Scientist: The site on MprA, a response regulator from Planctomycetota, mixes oily side chains with charged ones, many of them acidic, across loops and helices. How does a small helical binder cover the oily ones without burying a charge unpaired?

The target: MSSGMTPVEEMVHRILVVEDDKDEAEFLKAFLNENKYTVEIAKDSGQAHVAFSMHLPDFVILDVILPNEVSGFEVCERMKKENPFIPVMMLTAIDMDDARSLASRVGADGYMTKPYDPEELLAQIHIIAEDVWKQRHLGTRPDTGEKVRFNCGECGKRLKVKASHRGRTLNCPRCGQPAVVPLHD

The starting minibinder, 71 residues long: SRRERVIRPLRILIRAFRSHADEDPQFAPFADVSDEEIDEFIEELAKEATGADEILTAWMEERREKRARRQ

Predicted starting complex, target first:
Amino acid sequence: MSSGMTPVEEMVHRILVVEDDKDEAEFLKAFLNENKYTVEIAKDSGQAHVAFSMHLPDFVILDVILPNEVSGFEVCERMKKENPFIPVMMLTAIDMDDARSLASRVGADGYMTKPYDPEELLAQIHIIAEDVWKQRHLGTRPDTGEKVRFNCGECGKRLKVKASHRGRTLNCPRCGQPAVVPLHD
Amino acid sequence: SRRERVIRPLRILIRAFRSHADEDPQFAPFADVSDEEIDEFIEELAKEATGADEILTAWMEERREKRARRQ
């Protein structure tokens, strides 16, 4: 029995699209609406911040090149600081290895280049949303190199482990009893 | 326009890489790049090049070689 295979359609309802080109944004909105998503468009980093903070979208599609000399990397980094469990997929004309690397470094959960196949975009929304959902509910955060600090429930020893271990059980090095790594800081 | 398709994206990308140069060795070649150096480089290569990724790749290799020689 796999409960993880059902929730994706229920988990992603509202999509924030950060795209300054009006025609591309309108195409995405119409296409995603036809596929039963509700879409909000942000045309720059300021609108993206407001939409993200006030409406808490279930998924973000984000271009790398934005107005006012702002990169999507900056926007993604800010979004991930505010809520690391809302998936962010880069959708951009920029097809360079270093750009893909920086996207990963700032916490982006996917990277798709323009021109794109709209059906492939739908598939990636599902794949990415499921992956982030598993990380959230199994205690594994997107890899940021971060550590989790908590106390053993039995002996009180302060433990420090990789964030990738959230939700997992380990043996306390002091008392040997099982300790569950917290899902949240 | 070429300014919107090549120059502006490339400037934004190089600045983004520079802003992470202290945190990530992959971007270390950008750590000491001035805005003037970026603009000069982009203007020279943009005269001939059509792809931002190709221009940036060539520039990164040149800077990586320069940094290696200073060691």
């Amino acid at each position: 029995m796999s409960s993880g295979m059902t929730p994706v359609e229920e988990m992603v309802h509202r999509i924030l699209v950060v795209e300054d080109d009006k025609d591309e944004a309108e195409f995405l909105k119409a296409f995603l609406n036809e596929n039963k998503y509700t879409v909000e468009i942000a045309k720059d980093s300021g609108q993206a911040h407001v939409a993200f903070s006030m409406h808490l979208p279930d998924f973000v599609i984000l271009d790398v090149i934005l107005p006012n000399e702002v990169s999507g990397f900056e926007v993604c980094e800010r979004m991930k600081k505010e809520n690391p469990f809302i998936p962010v997929m880069m959708l951009t004309a920029i097809d360079m290895d270093d750009a893909r690397s920086l996207a990963s470094r700032v916490g982006a959960d996917g990277y798709m280049t323009k021109p794109y196949d709209p059906e492939e975009l739908l598939a990636q929304i599902h794949i990415i949303a499921e992956d982030v959902w598993k990380q959230r509910h199994l205690g594994t955060r997107p890899d940021t190199g971060e550590k989790v600090r908590f106390n053993c429930g039995e002996c009180g020893k302060r433990l420090k482990v990789k964030a990738s271990h959230r939700g997992r059980t380990l043996n306390c090095p002091r008392c040997g009893q099982p300790a569950v790594v917290p899902l949240h800081d | 326009s070429r300014r919107e398709r090549v120059i502006r994206p490339l400037r934004i990308l190089i600045r983004a890489f520079r802003s992470h140069a202290d945190e990530d060795p992959q971007f270390a070649p950008f750590a000491d790049v001035s805005d003037e150096e970026i603009d000069e480089f982009i203007e020279e290569l943009a005269k001939e090049a059509t792809g931002a990724d190709e221009i940036l790749t060539a520039w990164m290799e040149e800077r990586r070689e320069k940094r290696a020689r200073r060691q």

Colleague: The structures and binding effects here are a prediction model's presumably reasonable guesses, not measurements. Binder helix 1 lies along target I65, F73, I94 and L102, helix 2 meets target D98 and S101, and helix 4 reaches target M96. Each trial makes replacements in the parent, the best binder so far.

Scientist: What comes of L56→N and K66→I, both in helix 4?

Colleague: A predicted gain, so this becomes the parent. Binder L56 rested on target M96, whereas N56 lies against target D95 and hydrogen-bonds to its backbone. Binder W59 now covers M96. Position 66 has no steady contact either way, so the amide is the likelier cause, though it isn't tested alone.

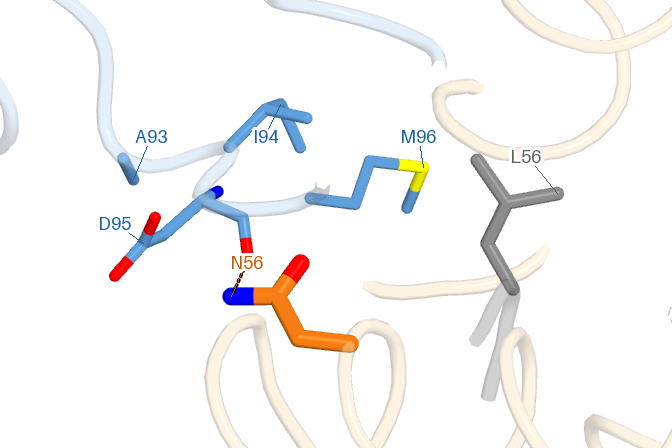
L56→N near target D95 and M96, with the old side chain gray, the new one orange and target residues blue. In every panel, a dashed line is a polar contact in that particular model; the text follows the consensus of the predictions, so the two can differ.

Scientist: What about F17→Y, E23→P, D24→G and A52→L?

Colleague: That ranks far worse, with no reliable placement on the target. In the parent, binder F17 sits among target M96, D98, A99 and L102, while binder E23 and D24 pair with target R105. Adding a hydroxyl to that snug ring and removing both acids could each hurt.

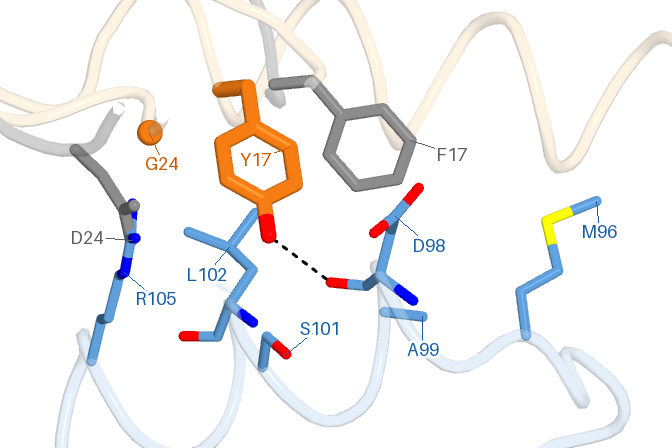
F17→Y and D24→G, with target M96, D98, L102 and R105.

Scientist: And F17→I, D24→W, F27→Y and N56→H?

Colleague: The variant ranks worse. The binder shifts, and I17 and Y27 only graze target D98 and L102, where the phenylalanines sat firmly. Binder W24 touches target R105 but cannot pair with its charge, and H56 trades the target D95 backbone for M96 and D98. Looser central packing may explain the loss.

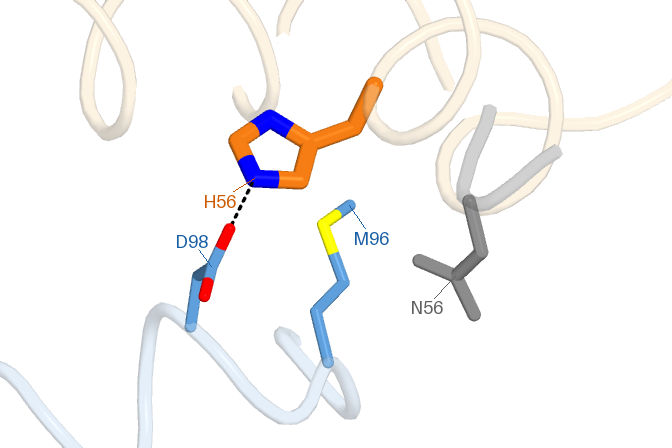
N56→H beside target M96 and D98, with the old binder overlaid on the new pose.

Scientist: How do H20→G in helix 1 and F27→K in helix 2 fare?

Colleague: They bring a large predicted loss, and the binding mode becomes uncertain. Both original rings lean on target L102. Glycine removes one and can weaken the helix, while lysine puts a charge in place of the other, so L102 probably loses much of its cover.

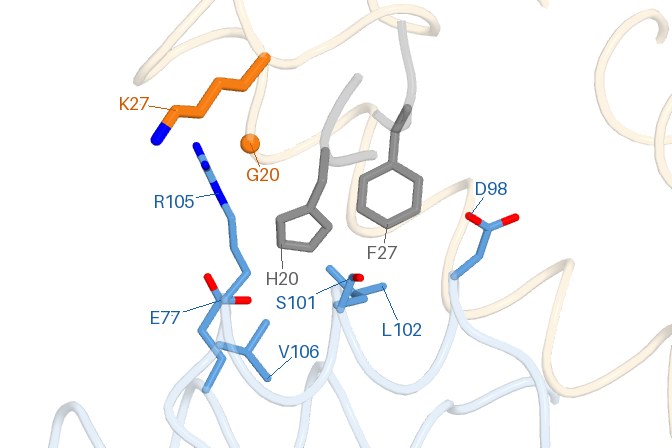
F27→K and H20→G laid onto the parent's pose, near target D98, L102 and V106.

Scientist: Suppose leucine and phenylalanine trade places, with L13→F and F27→L?

Colleague: The design ranks far worse and finds no dependable pose. Binder L13 fits among target I65, F73, I94 and M96, where a rigid ring may be too big. Leucine at 27 may cover target D98 and L102 less well. Staying hydrophobic appears not to be enough.

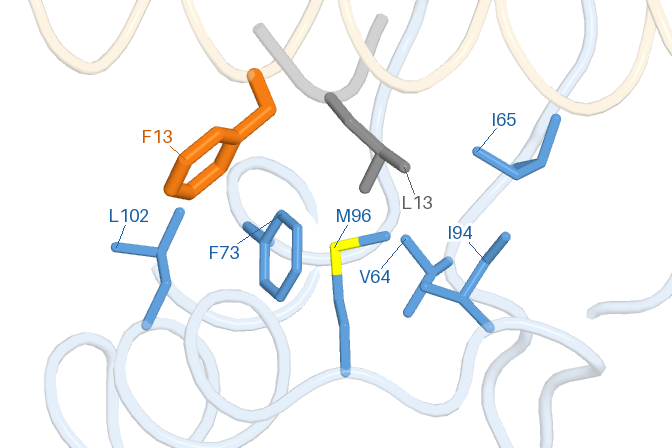
L13→F laid onto the parent's pose, among target I65, F73, I94 and M96.

Scientist: What happens with R11→E, L13→R, E23→R and D24→M?

Colleague: Another large predicted loss, with no trustworthy complex. Binder R13 would push a charge into that oily patch. Binder E11 would face acidic target E69, and R23 would face basic target R105, which also loses D24 as a partner. Any of these mismatches could contribute.

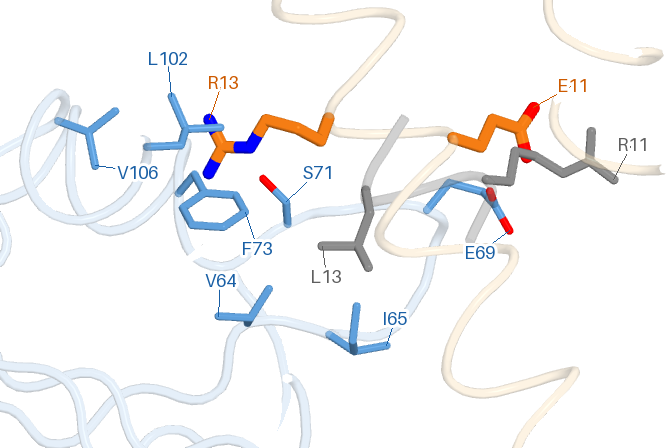
L13→R and R11→E laid onto the parent's pose, near target I65, E69 and F73.

Scientist: Take S19→R, N56→L, W59→F and R63→F.

Colleague: The ranking is essentially unchanged, and the parent stays. Binder R19 gains a salt bridge to target E77. Meanwhile, L56 gives up the target D95 backbone bond, and F59 and F63 lose the hold that tryptophan and arginine had on target D98. Gains and losses may cancel.

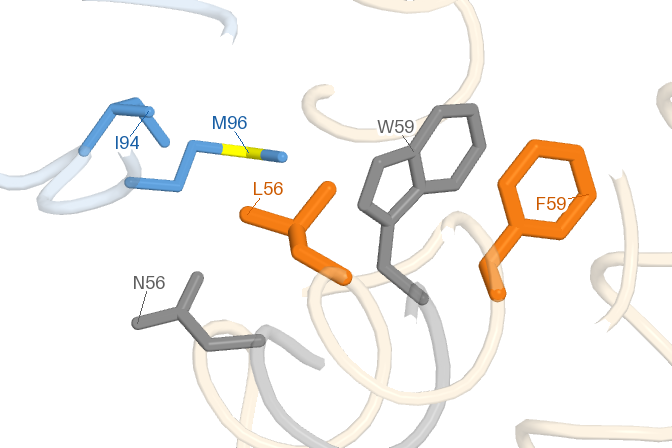
N56→L and W59→F near target I94 and M96, with the old binder overlaid on the new pose.

Scientist: Where do L13→V, K47→R, E54→D and W59→L lead?

Colleague: To a large predicted gain, and all four carry forward. Binder V13 touches only target I94, less than leucine did. Binder L59 gives up tryptophan's bond to target D98 and lies on I94 and M96. Binder I55 and N56 now reach I94 too, and N56 adds a bond to the target A93 backbone. Positions 47 and 54 make no lasting contact. The smaller side chains plausibly let helix 4 settle against this loop, though no replacement can take sole credit.

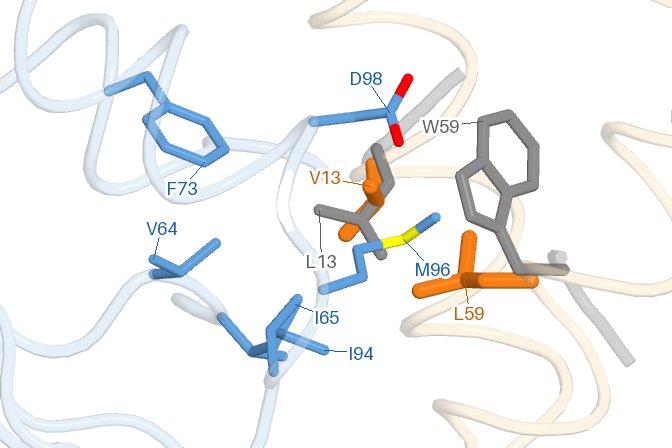
L13→V and W59→L, with target I65, F73, I94 and M96.

Scientist: What do E23→K and F27→R do?

Colleague: They rank far worse. Binder K23 does form a salt bridge with target E77, but R27 leaves the phenylalanine's seat on target D98 and L102. It bonds to target S101, which binder Q26 releases, and lies near the like charge of target R105. The new polar contacts apparently can't repay lost packing and repulsion.

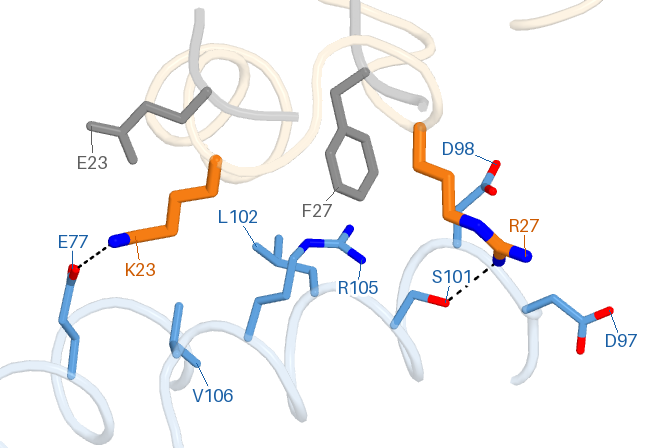
F27→R and E23→K, with target E77, S101, L102 and R105.

Scientist: How about P9→A and R63→Y?

Colleague: That's a predicted loss. Binder A9 still touches target I65, and Y63 stays on target M96 and D98, with a hydrogen bond replacing the salt bridge. However, binder I55 and N56 come away from target I94, and the A93 backbone bond goes. That loosening may be the cost.

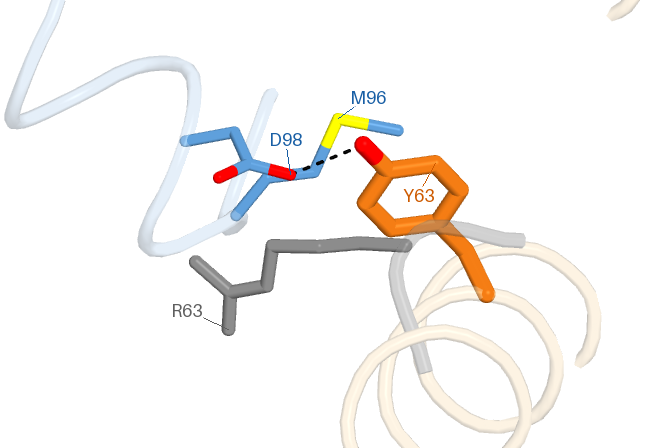
R63→Y beside target M96 and D98, with the old binder overlaid on the new pose.

Scientist: And R15→K with A16→I, in helix 1?

Colleague: The pair ranks far worse, without a credible pose. Lysine keeps the charge that binder R15 offers target E69. Binder A16 lies directly against target F73, so I suspect the bulkier isoleucine props the helix away.

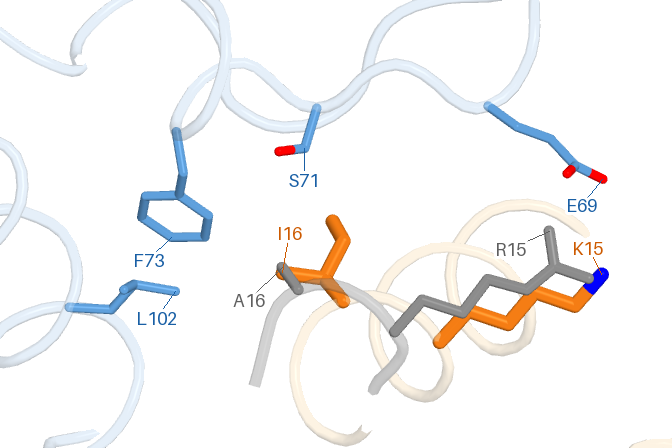
A16→I and R15→K, with target E69, S71 and F73.

Scientist: What if P9→A comes with V13→S?

Colleague: The predicted loss is large. Binder A9 keeps target I65, but S13 hardly reaches target I94. Binder I12 loses target I65 and E69, and R8 loses the target L66 backbone, pairing with target D20 instead. The other variant with P9→A suffered less, which suggests serine is too small or polar here.

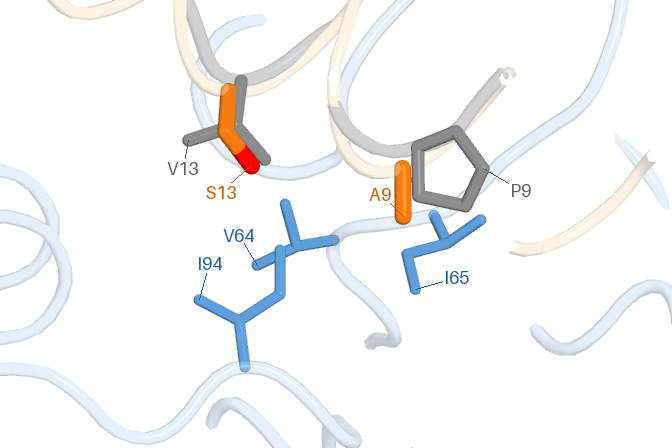
V13→S and P9→A, with target V64, I65 and I94.

Scientist: Consider V13→A, R15→Q, F17→L and I55→V.

Colleague: Together they rank far worse, and the binder's position is unresolved. Binder positions 13 and 55 both shrink beside target I94, position 17 loses its ring beside target L102, and glutamine cannot form a salt bridge with target E69. The interface is probably left underfilled.

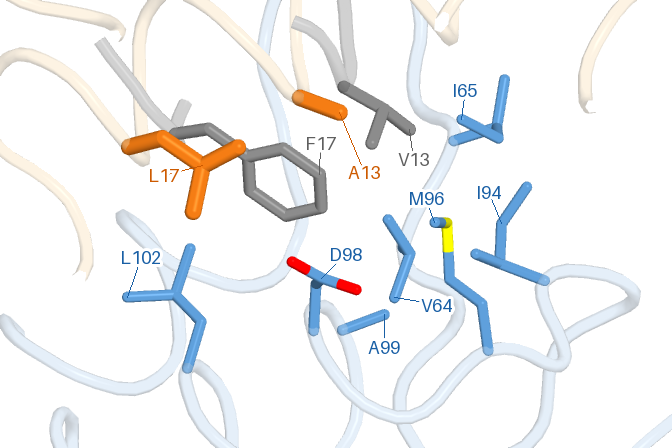
F17→L and V13→A laid onto the parent's pose, near target I94, M96 and L102.

Scientist: What is the outcome for A16→T and N56→R?

Colleague: A large predicted loss, with no convincing docking. Threonine again puts a branched side chain against target F73. Arginine might seem suited to target D95, but binder N56 bonds to the backbone of that residue and A93, a job that likely favors a short amide.

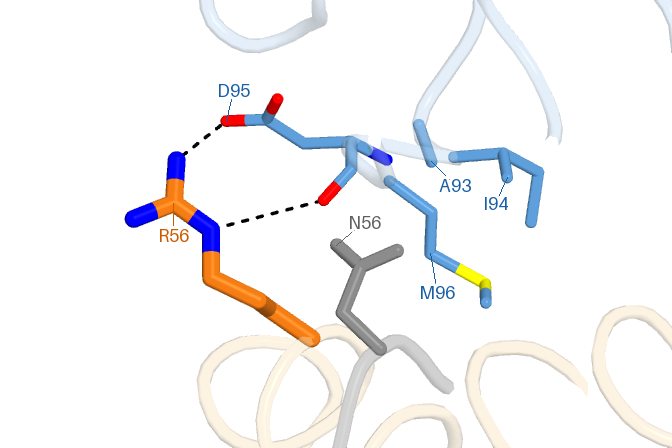
N56→R, with target A93, I94, D95 and M96.

Scientist: And P9→V, E23→D, L59→V and M60→R?

Colleague: This also ranks far worse and yields no reliable pose. Binder L59 and M60 both cover target M96, so shortening one and charging the other could spoil that patch. Valine also changes the binder's contact with target I65, while E23 was only brushing target R105.

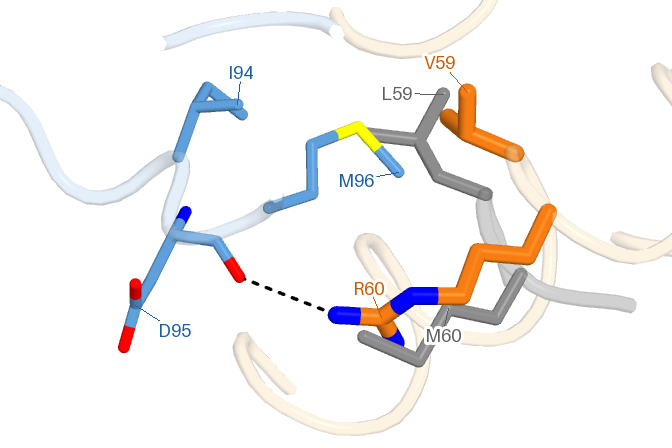
M60→R and L59→V, with target I94, D95 and M96.

Scientist: How does Q26→F with M60→L compare?

Colleague: It ranks worse. Binder F26 lies against target D98 and S101 but cannot make glutamine's hydrogen bond to S101, and L60 scarcely reaches target M96. That polar edge may prefer a hydrogen-bonding partner.

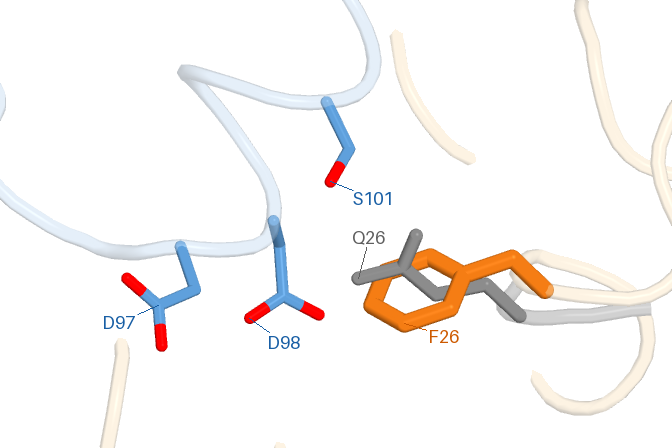
Q26→F, with target D97, D98 and S101.

Scientist: What about I42→V in helix 3 and R63→V in helix 4?

Colleague: A predicted gain, and both join the parent. Binder V63 keeps target M96 but drops the salt bridge to target D98, while binder R11 gains one to target E69. Position 42 stays off the interface. The contacts don't clearly explain the gain, but arginine at 63 looks dispensable.

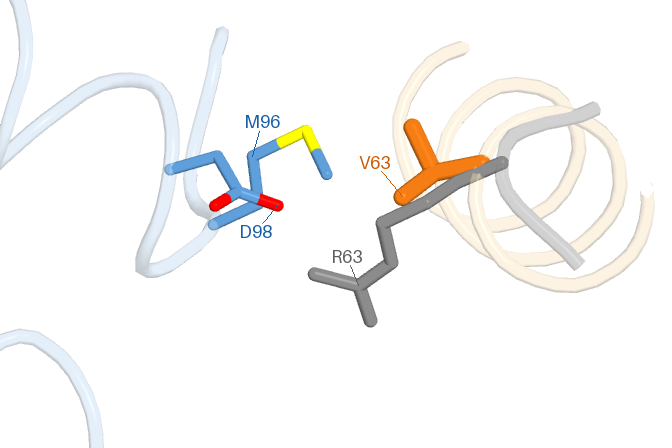
R63→V beside target M96 and D98, with the old binder overlaid on the new pose.

Scientist: And D24→E with P25→S, where the loop enters helix 2?

Colleague: No real predicted change, so the parent is kept. Binder S25 takes over the faint touch on target R105 from position 24, and binder R11 loses target E69. This corner seems to contribute little in this parent.

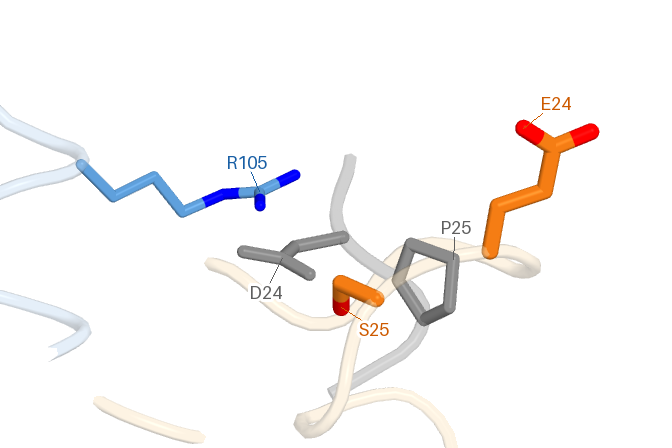
D24→E and P25→S near target R105, with the old binder overlaid on the new pose.

Scientist: Which design comes out best?

Colleague: The one carrying L13→V, I42→V, K47→R, E54→D, L56→N, W59→L, R63→V and K66→I. It ranks far better than the start, with a confidently predicted interface.

Its sequence: SRRERVIRPLRIVIRAFRSHADEDPQFAPFADVSDEEIDEFVEELAREATGADDINTALMEEVREIRARRQ

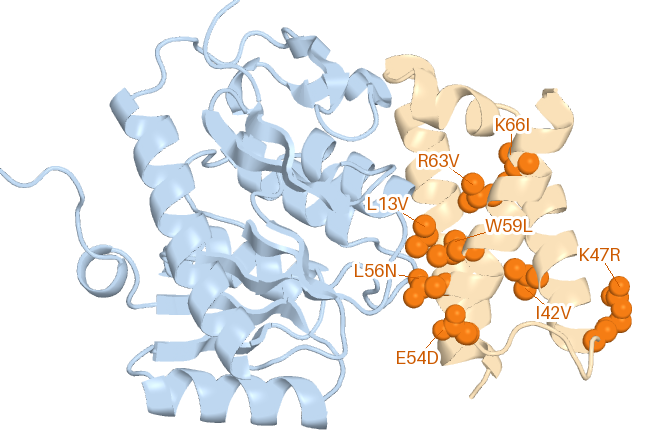
The whole final complex, with the target pale blue, the binder pale orange and side chains that differ from the start as orange spheres.

Scientist: So what does this target want from a binder?

Colleague: The predictions favor a closely fitted hydrophobic center, though grouped replacements leave individual roles inferred. Binder F17, H20 and F27 set rings around target L102, small A16 faces target F73, and P9 and I12 cover target I65. Modest aliphatic side chains at binder 13, 55, 59 and 63 cover target I94 and M96.

Around that center they favor matched polar groups: binder N56 for the target A93 and D95 backbone, R8 for the target L66 backbone, Q26 for target D98 and S101, R11 and R15 for target E69, and R67 for target D98.

They argue against branching at binder 16, replacing the phenylalanines at 17 and 27, and placing positive charge beside target R105. At binder 13, they disfavor anything aromatic, polar or smaller than valine.